# Designing a minibinder against ribosomal protein bS6

The binder covered a largely hydrophobic β-sheet face of the small ribosomal subunit protein bS6 from the Bacteroidota/Chlorobiota group, along with a neighbouring loop and helix. Its first strand paired with the sheet's edge, and its first helix lay across the face.

Target sequence: MSKKEHKYYETTFIVDSIYEDERVDTIVNKYSNFFKKNEGEVLKTEKWGRRKLAYPIKKKATGSYVSIEFTADPSVISKLERAYHLDDDILRFLTVSFDKKTLEERNAYLVKKEQIMKEREAAAQLLQQQQSAEADKVAEATTTEKQD

Starting binder: GEPEFEFSIPDPELMIIKVGRNVEFLLEEKEGLSEKEIEKLIKELAKLILEKAKDQEGKPVIKVKISRKEMEELIKEAKERVKKQ

Structure prediction before any mutation:
């Protein structure tokens, strides 16, 4: 009965960028255990570290970002956000909920986007290699002409 | 109907990030928008969602609940605002 009322959530929090990976992992484990203790299920955890996100604000990103996708009864969200407020390690946070169909559509889109970005990165690396090879050819040709 | 998107405690910096991650797929049915155009739309859409949260001022816990239809309407409005820029 209660499992039919579980919703899908994505919670994102920011911790100080000075924290090393071990400290960030401790915080992630704290909240993963929080979900387990409250009969939730963690579906996916992503650490974005200090890497810039796809859509940064005008200022450069400050802090390490952690995103956790989970299912839980909606009553757990109030407990989670209270825990965030009391936790000095958590600088900022935001939780989004969505239904299963929306989650599936979002996930399909993200997979497609990641694939496109990987293909663009590979193509850019090939172009850069070709441009470096051409520059080396020009520089070598110029040197040969000067010697002759 | 039932809300399809719920944003707890709106934080402006995270709102842009969360909208980009979780709402950009609705922009995919588009007219071949460039990455820069998408970024402008995401930022404008985040502003619109934050404005909607201000209309709920006075509650102890602020949550913004947006149906799929409402989100599509906000996307339309964001497109209008970006075109006027």
């Amino acid at each position: 009965m209660s499992k039919k009322e579980h919703k899908y959530y994505e919670t994102t929090f920011i911790v100080d960028s000075i924290y090393e990976d071990e400290r960030v992992d401790t915080i992630v484990n704290k909240y993963s255990n929080f979900f387990k203790k409250n009969e939730g299920e963690v579906l996916k955890t992503e650490k974005w570290g200090r890497r810039k996100l796809a859509y940064p604000i005008k200022k450069k990103a400050t802090g390490s970002y952690v995103s956790i996708e989970f299912t839980a009864d909606p009553s757990v969200i109030s407990k989670l956000e209270r825990a965030y407020h009391l936790d000095d390690d958590i600088l900022r946070f935001l939780t989004v909920s969505f239904d299963k169909k929306t989650l599936e559509e979002r996930n399909a889109y993200l997979v497609k986007k990641e694939q496109i970005m990987k293909e663009r990165e590979a193509a850019a690396q090939l172009l850069q290699q070709q441009q470096s090879a051409e520059a080396d050819k020009v520089a070598e040709a110029t040197t040969t002409e000067k010697q002759d | 109907g039932e809300p399809e998107f719920e944003f707890s405690i709106p934080d402006p910096e995270l709102m842009i990030i969360k909208v980009g991650r979780n709402v950009e797929f609705l922009l995919e049915e588009k007219e071949g928008l460039s990455e820069k155009e998408i970024e402008k739309l995401i930022k404008e859409l985040a502003k619109l969602i934050l404005e909607k949260a201000k209309d709920q001022e006075g509650k102890p816990v602020i949550k913004v609940k947006i149906s799929r239809k409402e989100m599509e309407e906000l996307i339309k409005e964001a497109k209008e605002r970006v075109k006027k820029q």

All structures, and every gain, loss or tie in binding, were computed rather than measured. Each candidate was compared with the baseline, the best design up to that point.

1. E6Q+L14M changed binder Glu6, hydrogen-bonded to target Ser97, and Leu14, nestled among target Ile14, Tyr65, Arg92, Phe93 and Leu94. The candidate was predicted to associate far less readily than the baseline. Gln6 kept only the backbone bond, while Met14 traded target Arg92 for Thr12. Either change could have been responsible.

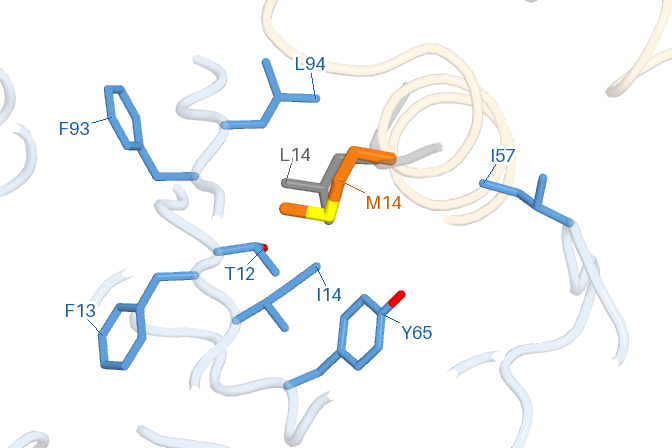
L14M near target Thr12, Ile14, Tyr65 and Leu94, with the old side chain gray, the new one orange and target residues blue. Here and below, any dashes link polar atoms that lie close in one sampled model; the description keeps to bonds found in a majority of the models.

2. E4D+P10S altered binder Glu4, hydrogen-bonded to target Thr102 near the like-charged Asp99, and loop residue Pro10, which grazed target Leu94. Predicted binding came out stronger, and both swaps entered the baseline. Asp4 made little contact, but Ser10 hydrogen-bonded to the backbone of target Phe93. Serine has the backbone NH that proline lacks, so it may have extended the strand pairing.

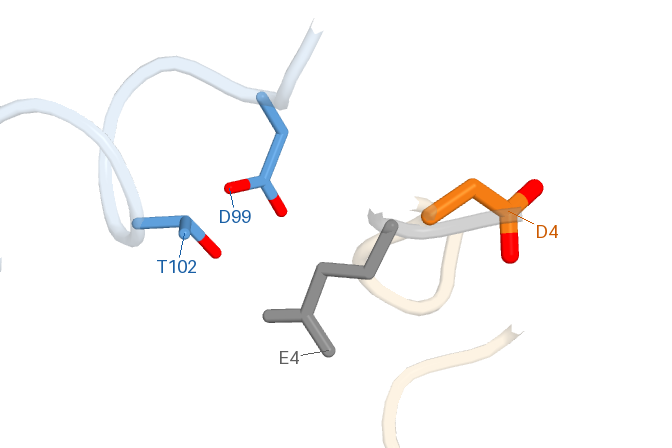
E4D beside target Asp99 and Thr102.

3. F5L+K18R replaced binder Phe5, resting on target Thr102, and helix residue Lys18, which bonded to target Glu10 and Thr12 and lay against Leu94 and Val96. The modelled binder now bound far less readily. Leu5 moved to target Phe98, and Arg18 to Trp48 and Tyr65, suggesting that arginine did not fit lysine's site.

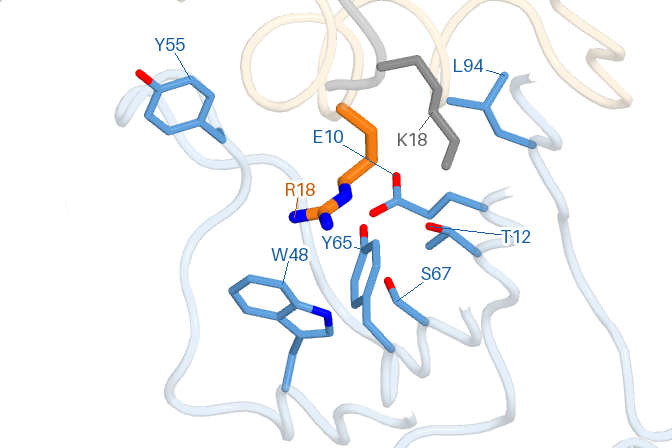
K18R among target Glu10, Thr12, Trp48 and Tyr65.

4. E6S+E29A removed binder Glu6, which paired with target Ser97 and now salt-bridged Lys7, and Glu29, which brushed target Tyr109. The prediction was a much poorer binder. Ser6 only skimmed target Thr95, and Ala29 had no lasting partner. Losing the strand's bonds seemed the likelier cause.

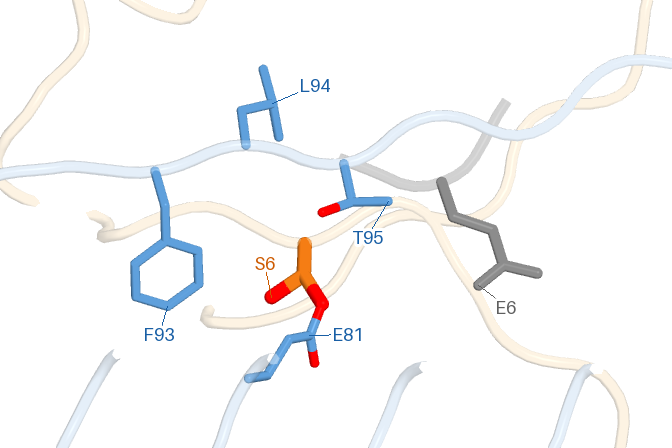
E6S near target Phe93, Leu94 and Thr95, with the old binder laid onto the new pose.

5. K18M took the charge off binder Lys18, the partner of target Glu10 and Thr12. The computed verdict was improvement, and the swap was kept. Met18 gave up those polar bonds but stayed against target Leu94 and Val96. This greasy patch probably preferred a flexible, nonpolar chain to a charge that had to shed water.

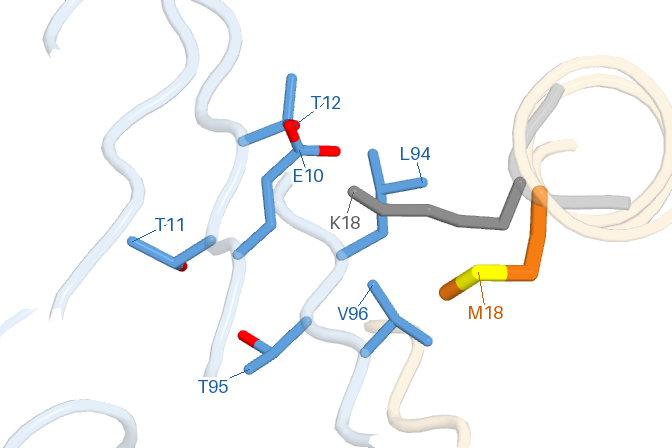
K18M beside target Glu10, Thr12, Leu94 and Val96.

6. F7L+S8V changed binder strand residues Phe7, touching target Val96, and Ser8, backbone-paired with target Thr95. The candidate was predicted to associate about as readily as the baseline, which stood. Both contacts survived, plausibly because leucine remained hydrophobic and valine suits strands.

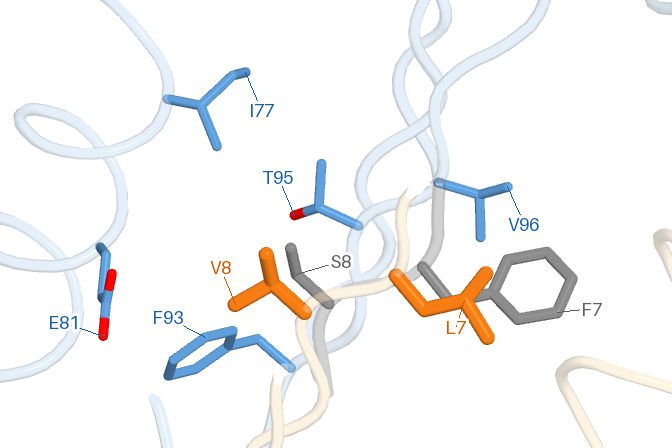
F7L+S8V near target Ile77, Glu81, Thr95 and Val96.

7. S10A+E13A trimmed binder Ser10, bonded to target Phe93, and Glu13, at the fringe of target Lys58 and Lys60. Computed binding came out far weaker. Neither alanine held a contact. Since alanine also has a backbone NH, serine's hydroxyl may have mattered, although the swaps were not separated.

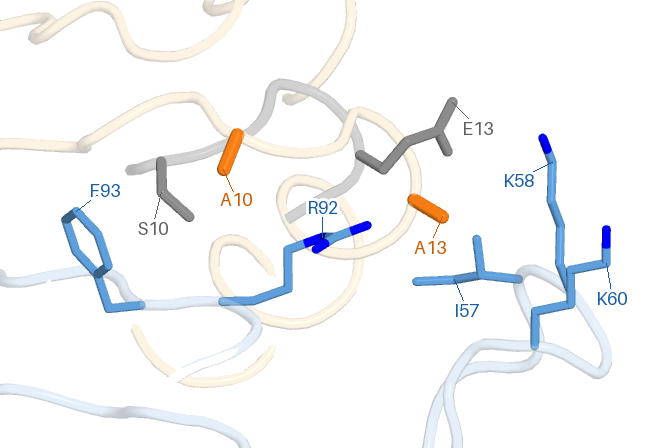
S10A+E13A near target Lys58, Lys60 and Phe93.

8. E6K reversed the charge of binder Glu6, the partner of target Lys7 and Ser97. The binder was now expected to bind far less readily. Lys6 lost both the salt bridge and the backbone pairing, so repulsion from target Lys7 may have loosened the strand.

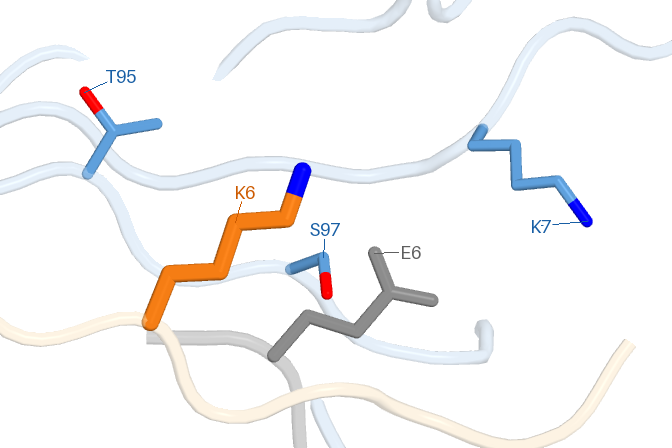
E6K beside target Lys7, Thr95 and Ser97.

9. F7E+R68K replaced binder Phe7, lying on target Val96, and third-helix Arg68, salt-bridged to target Glu105. This made a much poorer predicted binder. Both contacts vanished and the binder shifted on the target. A carboxylate probably suited the hydrophobic spot badly, though the lost bridge could also have contributed.

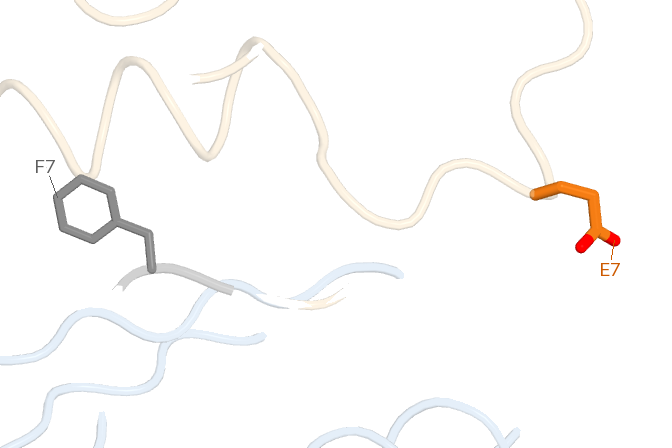
F7E with the old binder laid onto the new pose and no target residue close enough to draw.

10. S8R+E29K changed binder Ser8, backbone-paired with target Thr95, and Glu29, which had no regular partner. The computed verdict was stronger binding, and both swaps joined the baseline. Arg8 kept the pairing, reached target Ile77 and salt-bridged Glu81 in place of binder Lys63. Lys29 stayed unengaged, making arginine's reach the likelier, though unproven, explanation.

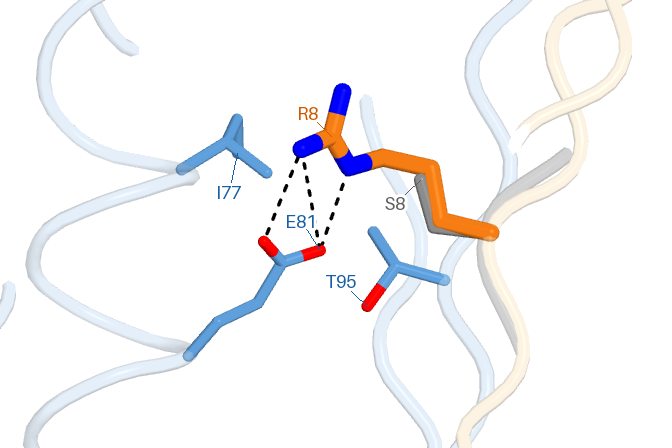
S8R beside target Ile77, Glu81 and Thr95.

11. R8D+M18K exchanged binder Arg8, bridged to target Glu81, and Met18, seated on target Leu94 and Val96. The candidate was predicted to associate far less readily. It could not be placed reliably, so its contacts were unknown. Repulsion from Glu81 and a charge returned to the greasy patch were plausible causes.

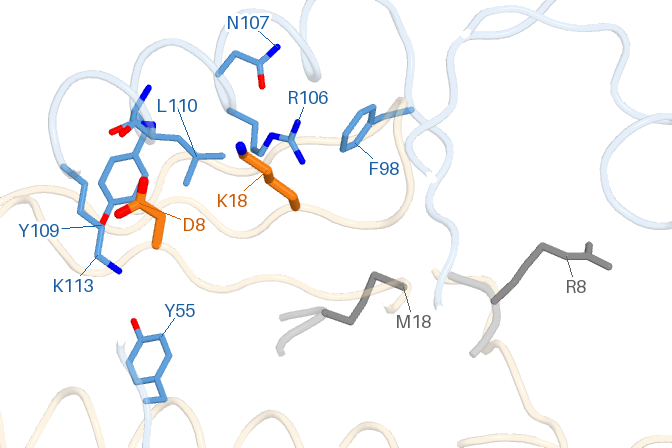
R8D+M18K laid onto the earlier design's pose, with target Tyr55, Phe98, Arg106 and Tyr109.

12. L27F+E39A altered binder Leu27, outside the interface, and second-helix Glu39, against target Tyr55 and Pro56. Predicted binding came out about equal, leaving the baseline unchanged. Phe27 found no partner and Ala39 still touched Tyr55, suggesting that the acid was dispensable.

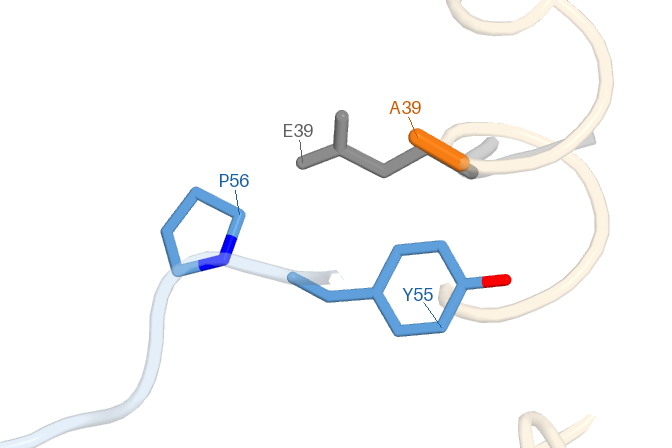
E39A beside target Tyr55 and Pro56.

13. V61I enlarged binder loop residue Val61, which touched target Glu81 and Phe93. The modelled binder bound much as before, and the swap was not kept. Ile61 met the same partners, so its extra carbon apparently added little.

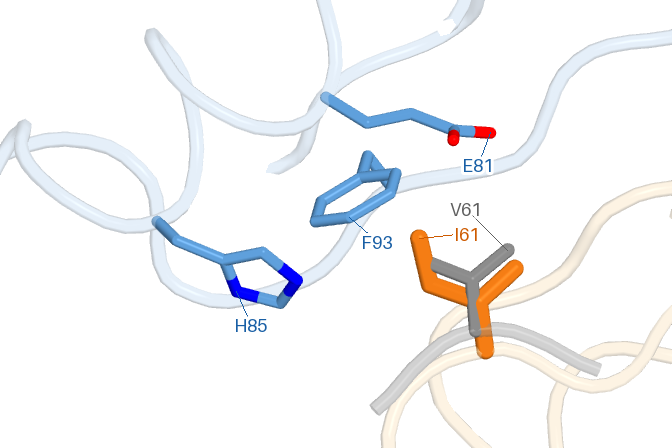
V61I near target Glu81, His85 and Phe93.

14. E6M+M18Y replaced binder Glu6, by then only backbone-paired with target Ser97, and Met18, on target Leu94 and Val96. The prediction was a poorer binder. Both new residues kept those contacts, which left the decline unexplained.

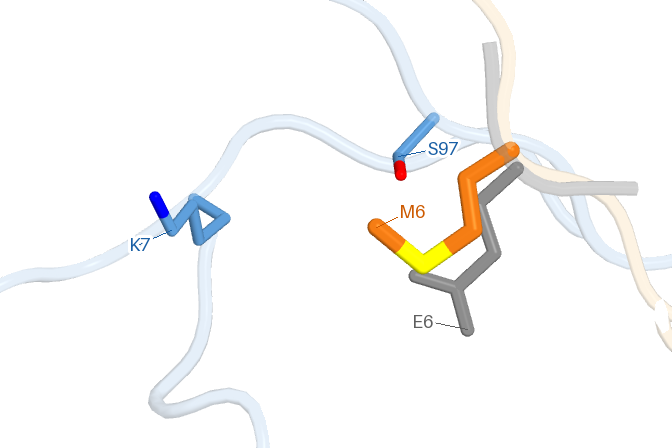
E6M beside target Lys7 and Ser97.

15. F25R changed binder Phe25, which lay along Glu105, Arg106 and Tyr109 of the target helix. The computed verdict was severe impairment. Arg25 kept these neighbours and even salt-bridged Glu105, but binder Ser10 lost its backbone pairing with target Phe93. The new bridge apparently could not replace the aromatic ring's fit.

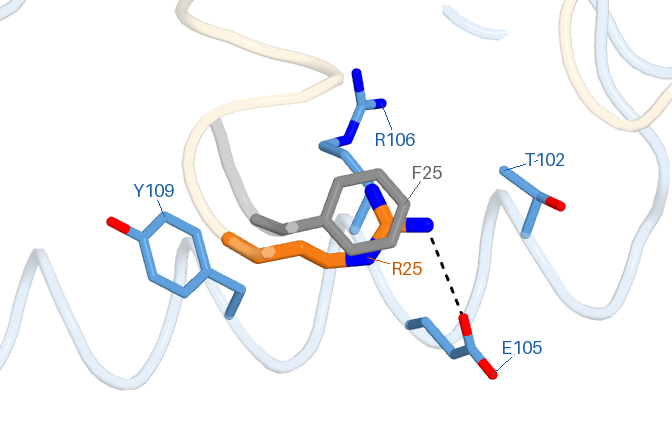
F25R among target Thr102, Glu105, Arg106 and Tyr109.

16. S10V+E28V altered binder Ser10, hydrogen-bonded to target Phe93, and Glu28, touching target Tyr109. The candidate was predicted to associate far less readily. Each valine still touched its partner, but Val10 made no hydrogen bonds to it, again suggesting a role for serine's hydroxyl.

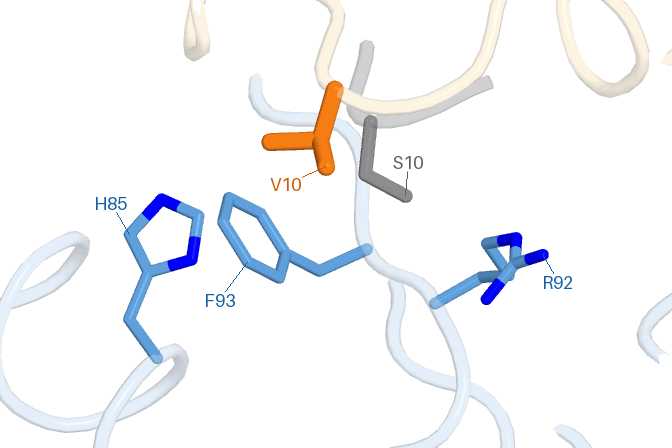
S10V near target His85, Arg92 and Phe93.

The best design was candidate 10, carrying E4D+P10S+K18M+S8R+E29K, and its predicted binding was far better than the starting binder's.

Final binder: GEPDFEFRISDPELMIIMVGRNVEFLLEKKEGLSEKEIEKLIKELAKLILEKAKDQEGKPVIKVKISRKEMEELIKEAKERVKKQ

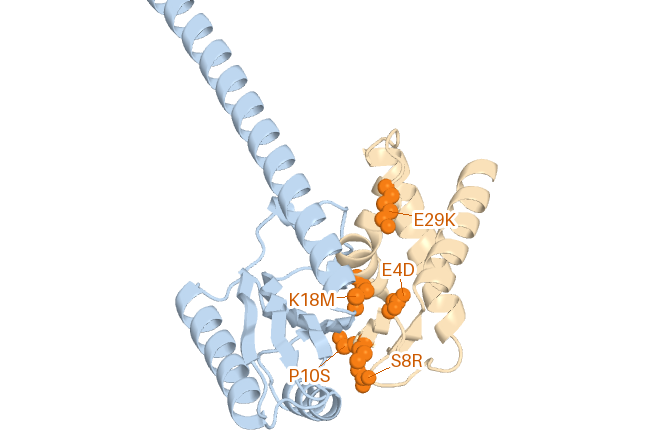
The final complex, with the target pale blue, the binder pale orange and side chains that differ from the start as orange spheres.

Against this target, the predictions favored a binder strand paired along the sheet's edge, with Glu6 opposite target Ser97, Arg8 opposite Thr95 and within reach of Glu81, and a small, polar Ser10 at Phe93. They also favored hydrophobic cover from the binder: phenylalanine or leucine at position 7 over target Val96, methionine at 18 over Leu94 and Val96, and phenylalanine at 25 against the target helix. Binder positions 27, 39 and 61 tolerated the swaps tried.

The predictions disfavored every candidate that replaced binder Glu6 or Ser10, or put a charge at positions 7, 18 or 25, although many of those swaps came in pairs. A salt bridge was no guarantee of better predicted binding where it displaced a nonpolar side chain.